Substitutions in a nanobody against a Ruegeria Xre-like antitoxin

The target is the antitoxin Xre-like helix-turn-helix domain-containing protein from Ruegeria.

Target sequence: MSYSVRTIVILNDIKPGKFKDLEQARIDLGLTVKDLADLLQVSEATVYRAKKAPNKKLTPLESLLLGHLRENYLRPLSLA

Starting nanobody, numbered sequentially rather than by an antibody scheme: QVQLVESGGGLVQPGGSLRLSCAASGFTYRPPVLAWFRQAPGKEREGVSWLEVLFGTTTYVDSVKDRFTISRHNANNTVYLQMNMLKPEDTAIYYCAAARKMNNIYSPESYDYWGQGTQVTVSS

Backbone model:
């Protein structure tokens, strides 16, 4: 079985994160708490509660969202 | 360096159609919002259409709704504005713009990158 180098690099870039990392991505993109809540399909209250626990591990959905934001809007497009 | 270059403007009769293009290059990151603005002689620059890339949604000012369509072609990183049923009041310089952030996207002050503009003239 062989995998492309591109596939292996993508998998190695998946990192577990903390809520503070997602919150920083929100701020960097100028998203409101409501925007983030809508993207996660939770209430604004849930987001505000999560902001008070910045070191809590991300849920699977939060992790996928952070990865998507980093790959498409926060990571230089020229990376191999 | 980021560049936006509009094309496709011109002179057209009322009821006609034009398709504007905005070629984008030099972006380090994808802009979360791409938009078209216009400025008629003697008027303030106004928003026309917004493509919220992050949310996958489009928005239009009421005066062009159902007549104009904003779209993006992923393969060549080009933004389009299809303008149908053109009216004399659509006469303006049309600008494409991109923002790095999603806040206050309806205001031209929130846009970091602008093209040079392309003239659209609809003869009365």
């Amino acid at each position: 079985m062989s995998y492309s180098v591109r596939t292996i690099v993508i998998l190695n870039d998946i990192k577990p994160g903390k809520f503070k990392d997602l919150e920083q991505a929100r701020i960097d993109l100028g998203l409101t708490v409501k925007d983030l809540a809508d993207l996660l399909q939770v209430s604004e209250a849930t987001v505000y509660r999560a902001k008070k626990a910045p070191n809590k591990k991300l849920t699977p959905l939060e992790s996928l969202l952070l990865g998507h934001l980093r790959e498409n809007y926060l990571r230089p497009l020229s990376l191999a | 360096q980021v560049q936006l270059v509009e094309s496709g403007g011109g002179l057209v009769q009322p009821g006609g159609s034009l398709r504007l293009s905005c070629a984008a290059s030099g972006f380090t990151y994808r802009p979360p919002v791409l938009a078209w603005f216009r400025q008629a002689p003697g008027k303030e620059r106004e928003g026309v259409s917004w493509l919220e890339v992050l949310f996958g949604t489009t928005t239009y000012v009421d005066s062009v709704k159902d007549r104009f369509t904003i779209s993006r072609h992923n393969a060549n990183n080009t933004v389009y504005l299809q303008m149908n049923m053109l009216k004399p009041e659509d006469t303006a310089i049309y600008y494409c713009a991109a923002a790095r952030k999603m806040n206050n996207i309806y205001s031209p002050e929130s846009y970091d990158y602008w093209g040079q503009g392309t003239q659209v003239t609809v003869s009365s």

All structures here, and all verdicts on whether a substitution strengthens, weakens or preserves binding, are computed rather than measured.

1. Suppose p.Thr28Met and p.Pro32Ala are introduced into the binder's CDR1. What happens to its binding? Prediction: Probably little change at all. Thr28 only grazes target Arg75, Pro76 and Leu77, whereas Met28 rests against target Leu79. Pro32 lies against target Tyr73, but Ala32 finds no lasting partner. The gain and the loss may cancel, or both may be minor. The starting design remains the parent sequence, from which each mutant is made until a better one replaces it.

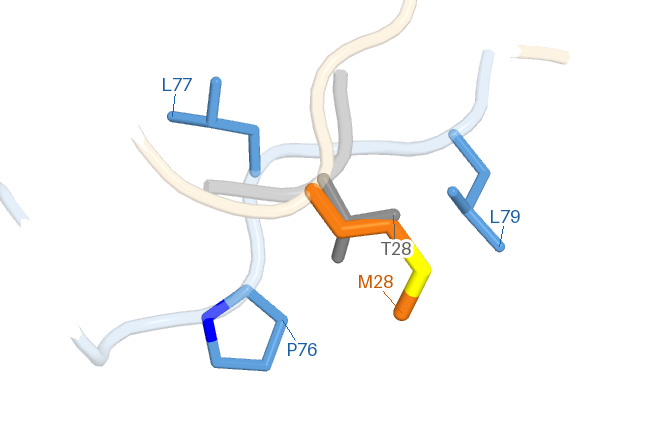
The p.Thr28Met site, with the old side chain in gray, the new one in orange, and target Pro76, Leu77 and Leu79 in blue. In every panel, a dashed line is a polar contact in that particular model; the discussion ignores those that don't recur across predictions.

2. If we make p.Asn103Ser in CDR3, do we lose affinity? Prediction: No, affinity is expected to hold. Asn103 sits against Gly30 in a target loop, and the shorter serine hardly reaches it. Binder Leu54 also loses touch with target Leu39. A small polar side chain seems adequate here, but it offers no advantage and is not kept.

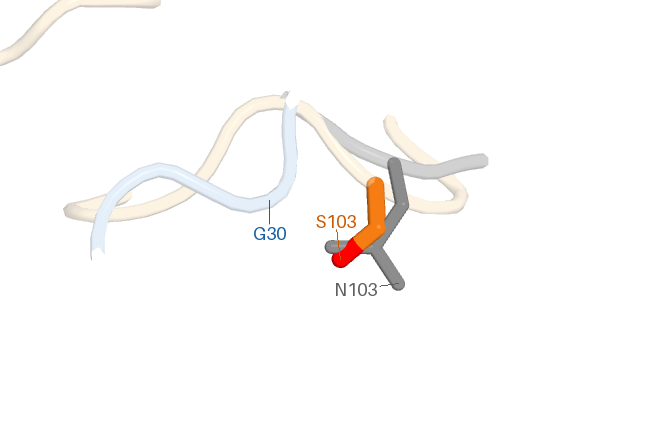
The p.Asn103Ser site beside target Gly30.

3. Is the nanobody a worse binder after p.Asn103Gly than the parent sequence is? Prediction: Yes, it is predicted to bind worse. The mutant cannot be placed reliably on the target, so the fate of the contact with target Gly30 is unknown. Since serine is tolerated, one inference is that removing the side chain altogether leaves CDR3 too flexible. Asn103 stays.

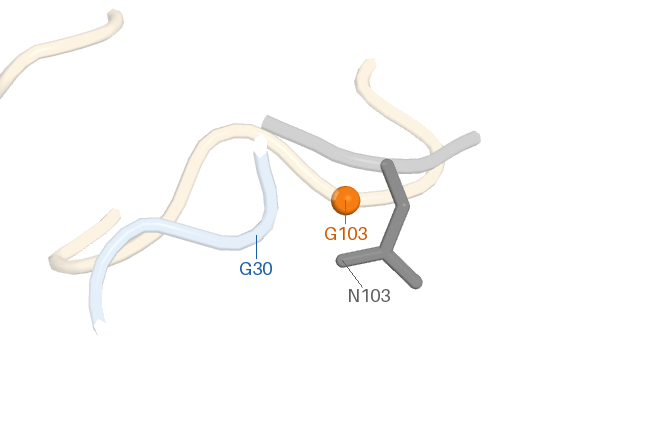
The p.Asn103Gly site beside target Gly30.

4. Assume p.Thr28Ile in CDR1 and p.Met102Gln in CDR3 are introduced. Is binding to the target predicted to drop? Prediction: Yes, it is predicted to drop. In the parent sequence, Thr28 skims the target loop around Pro76, while Met102 lies against target Leu31 and forms a backbone hydrogen bond with target Leu29. Glutamine is a more polar neighbor for leucine, which may cost something, but the mutant has no dependable bound model and the two effects cannot be separated. Neither substitution is kept.

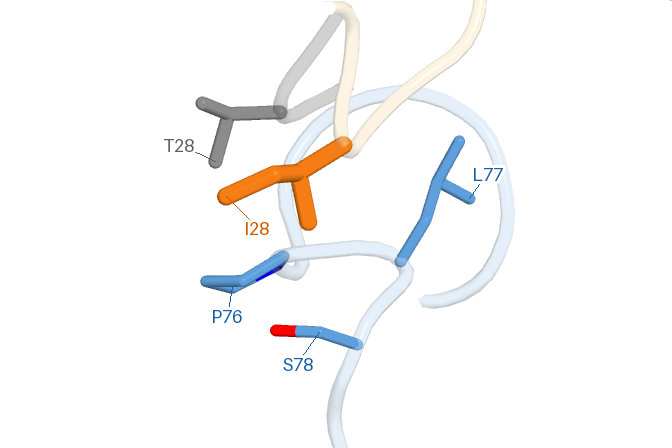
The p.Thr28Ile site, overlaid on the parent pose, with target Pro76, Leu77 and Ser78.

5. Suppose the binder receives p.Leu54Asn in CDR2 and p.Lys101Trp in CDR3. What happens to its binding? Prediction: It is expected to weaken greatly. Leu54 nestles among target Leu31, Leu39, Leu69 and Tyr73, and Lys101 lies along target Leu29. No convincing complex emerges for the mutant. Polar asparagine plausibly suits that hydrophobic patch poorly, and tryptophan may be too bulky to replace a flexible lysine. Either could be responsible, and the parent sequence stands.

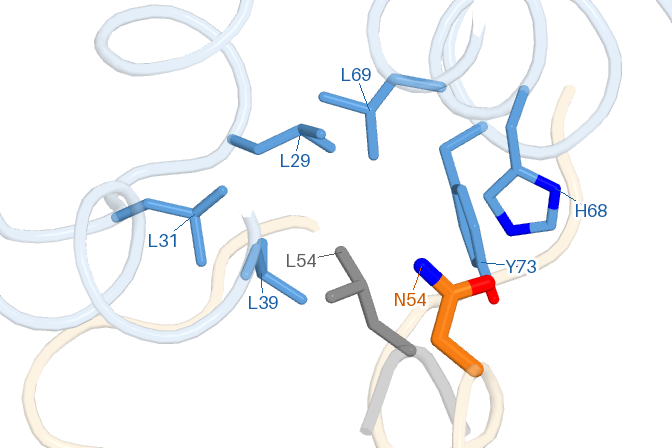
The p.Leu54Asn site, overlaid on the parent pose, with target Leu31, Leu39, Leu69 and Tyr73.

6. If we make p.Leu54Met and p.Asn103Tyr, do we lose affinity? Prediction: Yes, predicted affinity falls. Methionine keeps position 54 hydrophobic but lacks the branched shape that leucine presents to the patch around target Leu69. Tyrosine puts a large ring where Asn103 meets target Gly30. Either might spoil the fit, though the mutant's placement is too uncertain to show new contacts. Both are set aside.

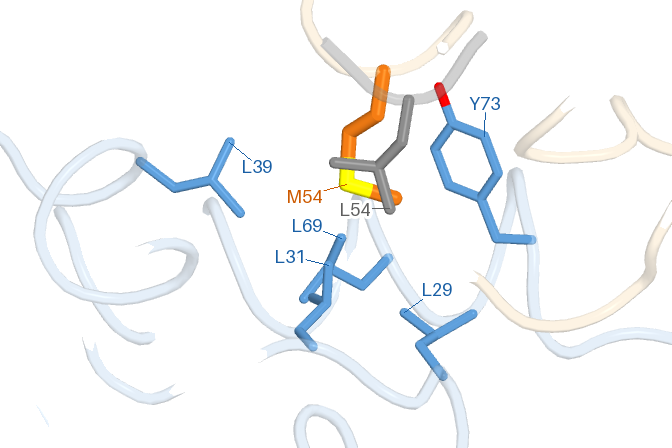
The p.Leu54Met site among target Leu29, Leu31, Leu39, Leu69 and Tyr73.

7. Does the nanobody bind worse after p.Glu52Arg in CDR2 than the parent sequence does? Prediction: No, it is predicted to bind better. Glu52 has no stable partner on the target, whereas Arg52 forms a salt bridge with Asp35 on a target helix. Reversing the charge offers this acidic residue a long, positive side chain, which probably explains the gain. This mutant becomes the parent sequence.

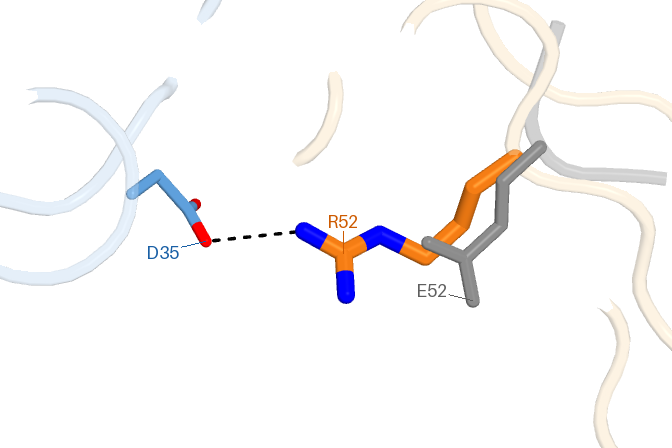
The p.Glu52Arg site with target Asp35.

8. Assume p.Gly26Trp and p.Phe27Gly are introduced into CDR1. Is binding predicted to drop? Prediction: No, it is predicted to stay level. Neither position engages the target steadily, before or after, which may be why such large changes in size are tolerated. Elsewhere, binder Thr28 gains a hydrogen bond to target Arg75 and binder Arg100 meets target Leu77, while binder Arg30 loses its packing against target Asn72. These shifts bring no net benefit, and the parent sequence is unchanged.

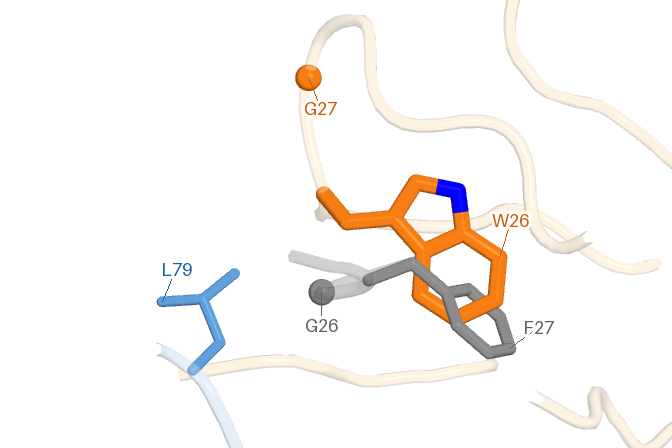
The p.Gly26Trp and p.Phe27Gly sites with target Leu79.

9. Suppose p.Arg30Val in CDR1 is combined with p.Leu54Phe. What happens to binding? Prediction: It is expected to weaken sharply. Arg30 hydrogen-bonds to target Asn72 and lies against both that residue and Tyr73, and valine has neither its reach nor its polar tip. Phenylalanine brings a rigid ring to the hydrophobic patch that Leu54 occupies. Without a trustworthy model of the mutant complex, both remain possible causes, and neither is carried forward.

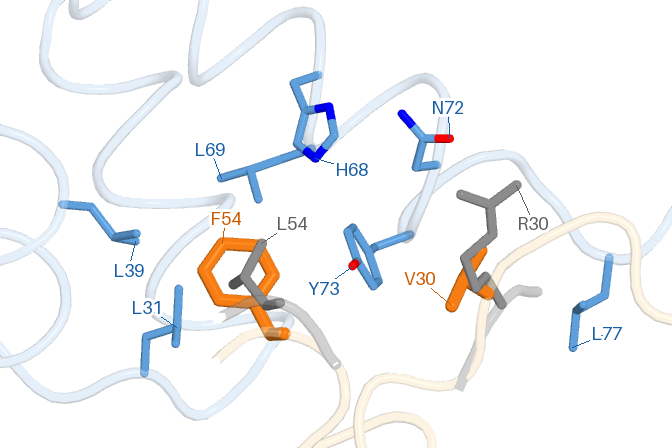
The p.Arg30Val and p.Leu54Phe sites with target Leu31, Leu39, Leu69, Asn72 and Tyr73.

10. If we make p.Phe27Trp and p.Thr28Glu, do we lose affinity? Prediction: No, computed affinity is about the same. Phe27 makes no lasting contact, and Trp27 only brushes target Leu77. Glu28, like the threonine it replaces, skims target Arg75, Pro76, Leu77 and Leu79, and its negative charge yields no salt bridge with Arg75. These side chains appear too peripheral to matter much, and the parent sequence is retained.

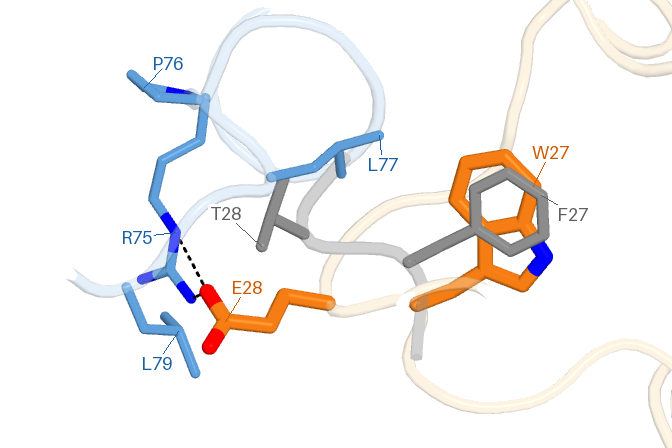
The p.Phe27Trp and p.Thr28Glu sites, with the parent overlaid on the mutant pose, near target Arg75, Pro76, Leu77 and Leu79.

11. Is the nanobody a worse binder after p.Gly26Ala and p.Tyr29Trp in CDR1? Prediction: No, it is predicted to bind about as well as the parent sequence. Position 26 still has no steady partner. Tyr29 leans on target Arg75, whereas Trp29 leans on target Leu77, and binder Lys101 picks up a contact with target Asp28. The target loop seems able to accommodate either aromatic ring. Neither substitution is adopted.

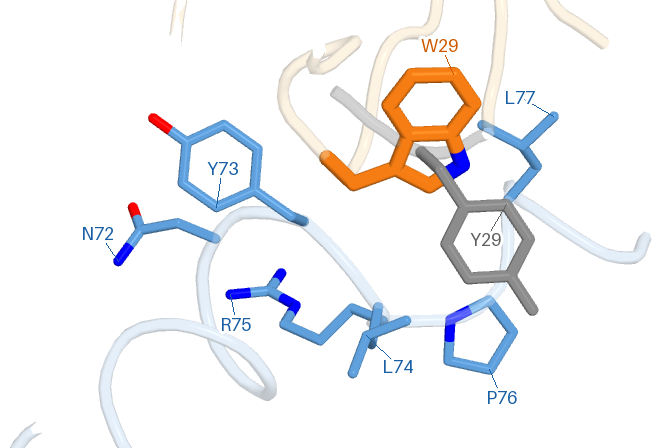
The p.Tyr29Trp site along target residues Asn72 to Leu77.

12. Assume p.Met102Gln is introduced alone. Is binding predicted to drop? Prediction: Yes, a drop is predicted. Gln102 keeps both the backbone hydrogen bond with target Leu29 and the packing against target Leu31, so the contacts do not explain the loss. One possibility is that, in this setting, the amide sits by a hydrophobic surface without a hydrogen-bond partner to repay it for shedding water. The parent sequence stands.

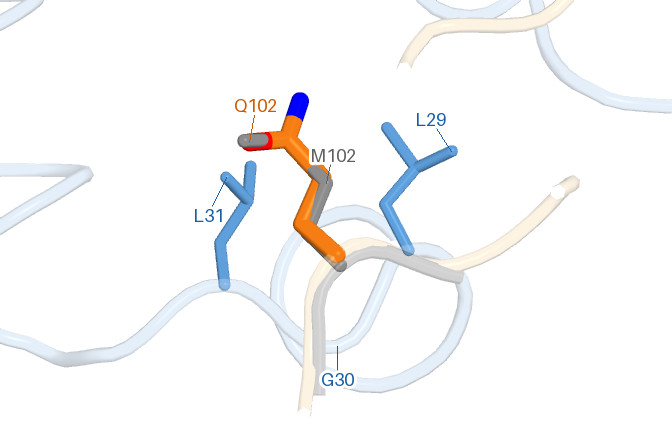
The p.Met102Gln site with target Leu29, Gly30 and Leu31.

13. Suppose p.Gly26Tyr and p.Leu54Phe are introduced. What happens to binding? Prediction: It is expected to weaken. Tyr26, like glycine, makes no stable target contact. Phe54 still meets target Leu31, Leu69 and Tyr73 but loses the contact that leucine makes with target Leu39. Position 26 accepts tryptophan and alanine in other mutants, so suspicion falls on the shape of Phe54, although it is not tested alone. Both substitutions are discarded.

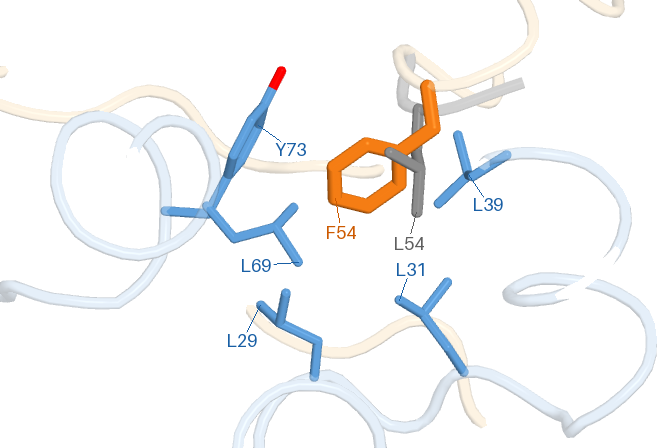
The p.Leu54Phe site, with the parent overlaid on the mutant pose, among target Leu29, Leu31, Leu39, Leu69 and Tyr73.

14. If we make p.Tyr29Phe and p.Lys101Tyr, do we lose affinity? Prediction: Yes, predicted affinity falls steeply. In the parent sequence, Tyr29 rests on target Arg75 and Lys101 on target Leu29, but the mutant settles into no reliable arrangement. Position 29 loses only a hydroxyl, while position 101 trades a flexible, positive chain for a ring. Mutant 5 also has an aromatic residue there, which suggests a poor fit, though each case includes a second substitution. Tyr29 and Lys101 stay.

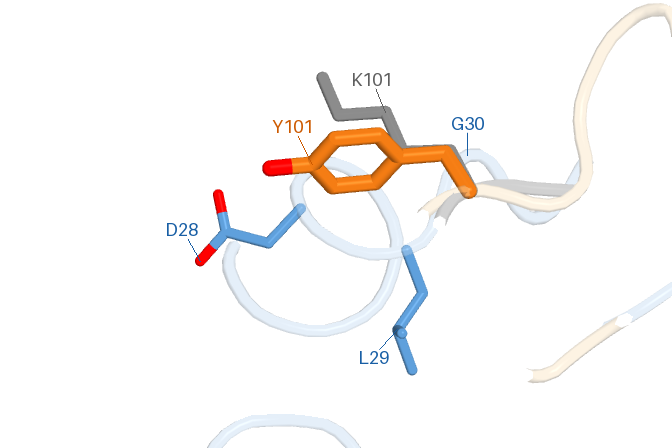
The p.Lys101Tyr site, overlaid on the parent pose, with target Asp28, Leu29 and Gly30.

15. Does p.Arg30Asn make a worse binder than the parent sequence? Prediction: No, modelled binding is about the same. Arg30 hydrogen-bonds to target Asn72 and rests against it and Tyr73. Asn30 gives up the packing against Asn72 but bonds to it backbone to backbone and still touches Tyr73. Arginine's charge and length therefore seem dispensable when these links survive. With nothing gained, Arg30 is retained.

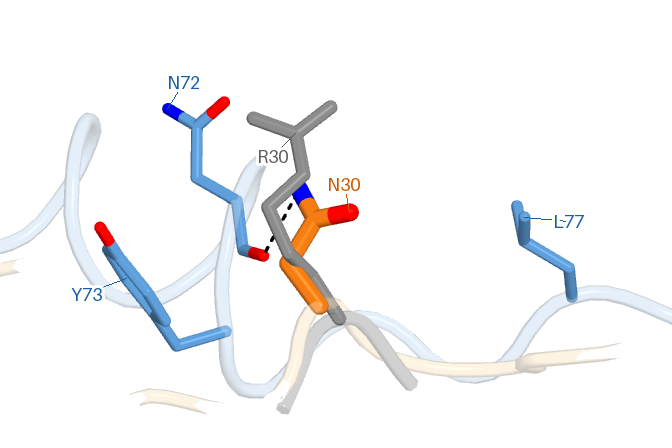
The p.Arg30Asn site with target Asn72, Tyr73 and Leu77.

16. Assume p.Arg52Tyr is introduced. Is binding predicted to drop? Prediction: Yes, it is predicted to fall. The salt bridge with target Asp35 disappears, and Tyr52 makes no steady contact in its place. A tyrosine hydroxyl can in principle donate a hydrogen bond to aspartate, but no such bond holds in this model. The parent sequence keeps its arginine.

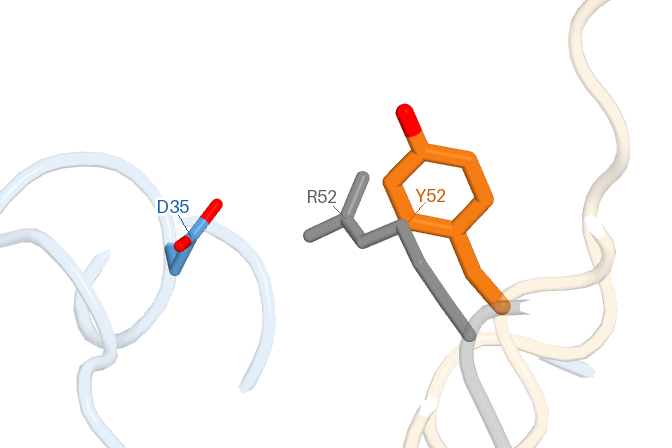
The p.Arg52Tyr site with target Asp35.

17. Suppose p.Arg52Phe is introduced instead. What happens to binding? Prediction: It is expected to weaken. Phenylalanine cannot form the salt bridge with target Asp35 and finds no other lasting partner. Glutamate, tyrosine and phenylalanine all trail arginine here, which points to charge pairing rather than bulk as the useful property. Arg52 stays.

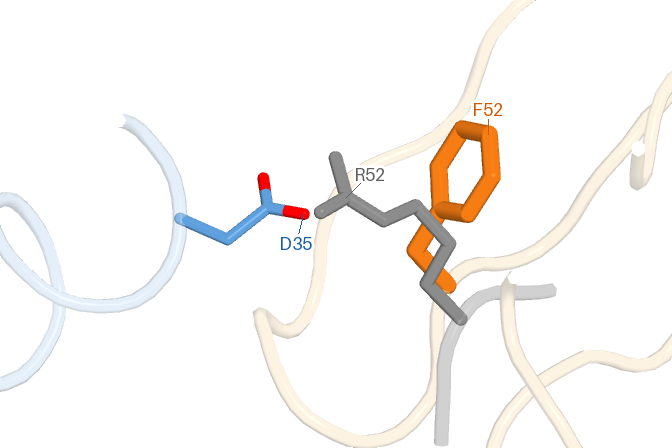
The p.Arg52Phe site with target Asp35.

18. If we make p.Pro32Leu and p.Met102Gln, do we lose affinity? Prediction: No, we gain a great deal of predicted affinity. Leu32 keeps proline's contact with target Tyr73 and also reaches target Leu29. Gln102 preserves the backbone bond to target Leu29 and the packing against Leu31, and now hydrogen-bonds to target Asp35. Binder Thr28 settles against target Pro76, and binder Arg30 trades packing against target Asn72 for a hydrogen bond to its backbone and contact with Leu77. Binder Phe55 leaves target Leu31. Since p.Met102Gln alone is unfavorable in mutant 12, Leu32 makes the difference, perhaps by extending the hydrophobic contact and seating the amide near Asp35. Whether Leu32 needs Gln102 is untested. Both are carried forward.

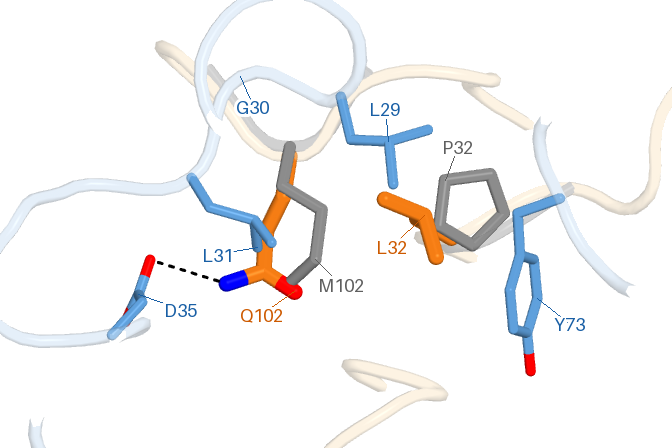
The p.Pro32Leu and p.Met102Gln sites with target Leu29, Gly30, Leu31, Asp35 and Tyr73.

The best design overall is mutant 18, which carries p.Pro32Leu, p.Glu52Arg and p.Met102Gln. It is predicted to bind far better than the starting nanobody, and its interface is modelled with moderate confidence.

Final sequence: QVQLVESGGGLVQPGGSLRLSCAASGFTYRPLVLAWFRQAPGKEREGVSWLRVLFGTTTYVDSVKDRFTISRHNANNTVYLQMNMLKPEDTAIYYCAAARKQNNIYSPESYDYWGQGTQVTVSS

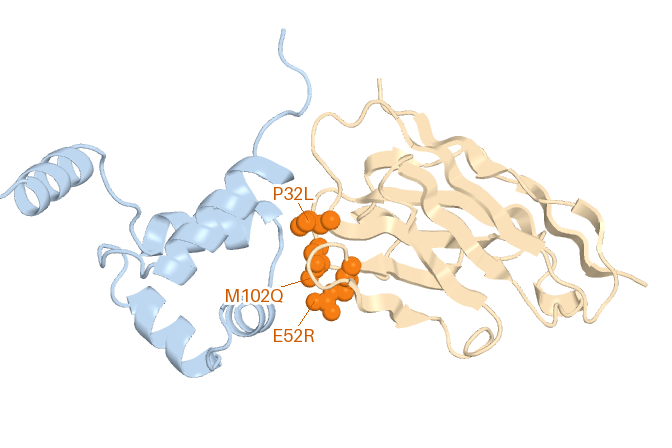
The whole final complex, with the target in pale blue, the binder in pale orange, and the side chains that differ from the start as orange spheres.

What, then, does this target want from a binder? The predictions favor aliphatic side chains against its hydrophobic patch, with binder Leu32 on target Leu29 and Tyr73, and binder Leu54 on target Leu31, Leu69 and Tyr73. Beside that patch they favor partners for target Asp35: a positive arginine at binder position 52 and, when Leu32 is present, a hydrogen-bonding glutamine at 102. Binder Phe55, which is never varied, covers target Asp35 and Leu39.

Around this center, the favored design holds target Asn72 and Tyr73 through binder position 30, where arginine or asparagine serves, and sets an aromatic residue at 29 against the target loop around Arg75. In CDR3 it keeps Lys101 against target Asp28 and Leu29, and a small polar residue at 103. The backbones of binder residues 102 and 103 hydrogen-bond to target Leu29 and Gly30, respectively. Substitutions at binder positions 26 to 28 show no sign of helping.

The predictions argue against glutamate or an aromatic ring at 52, glycine at 103, and glutamine at 102 while proline remains at 32. On the weaker evidence of paired substitutions, they also discourage replacing Leu54, putting an aromatic ring at 101, or putting valine at 30.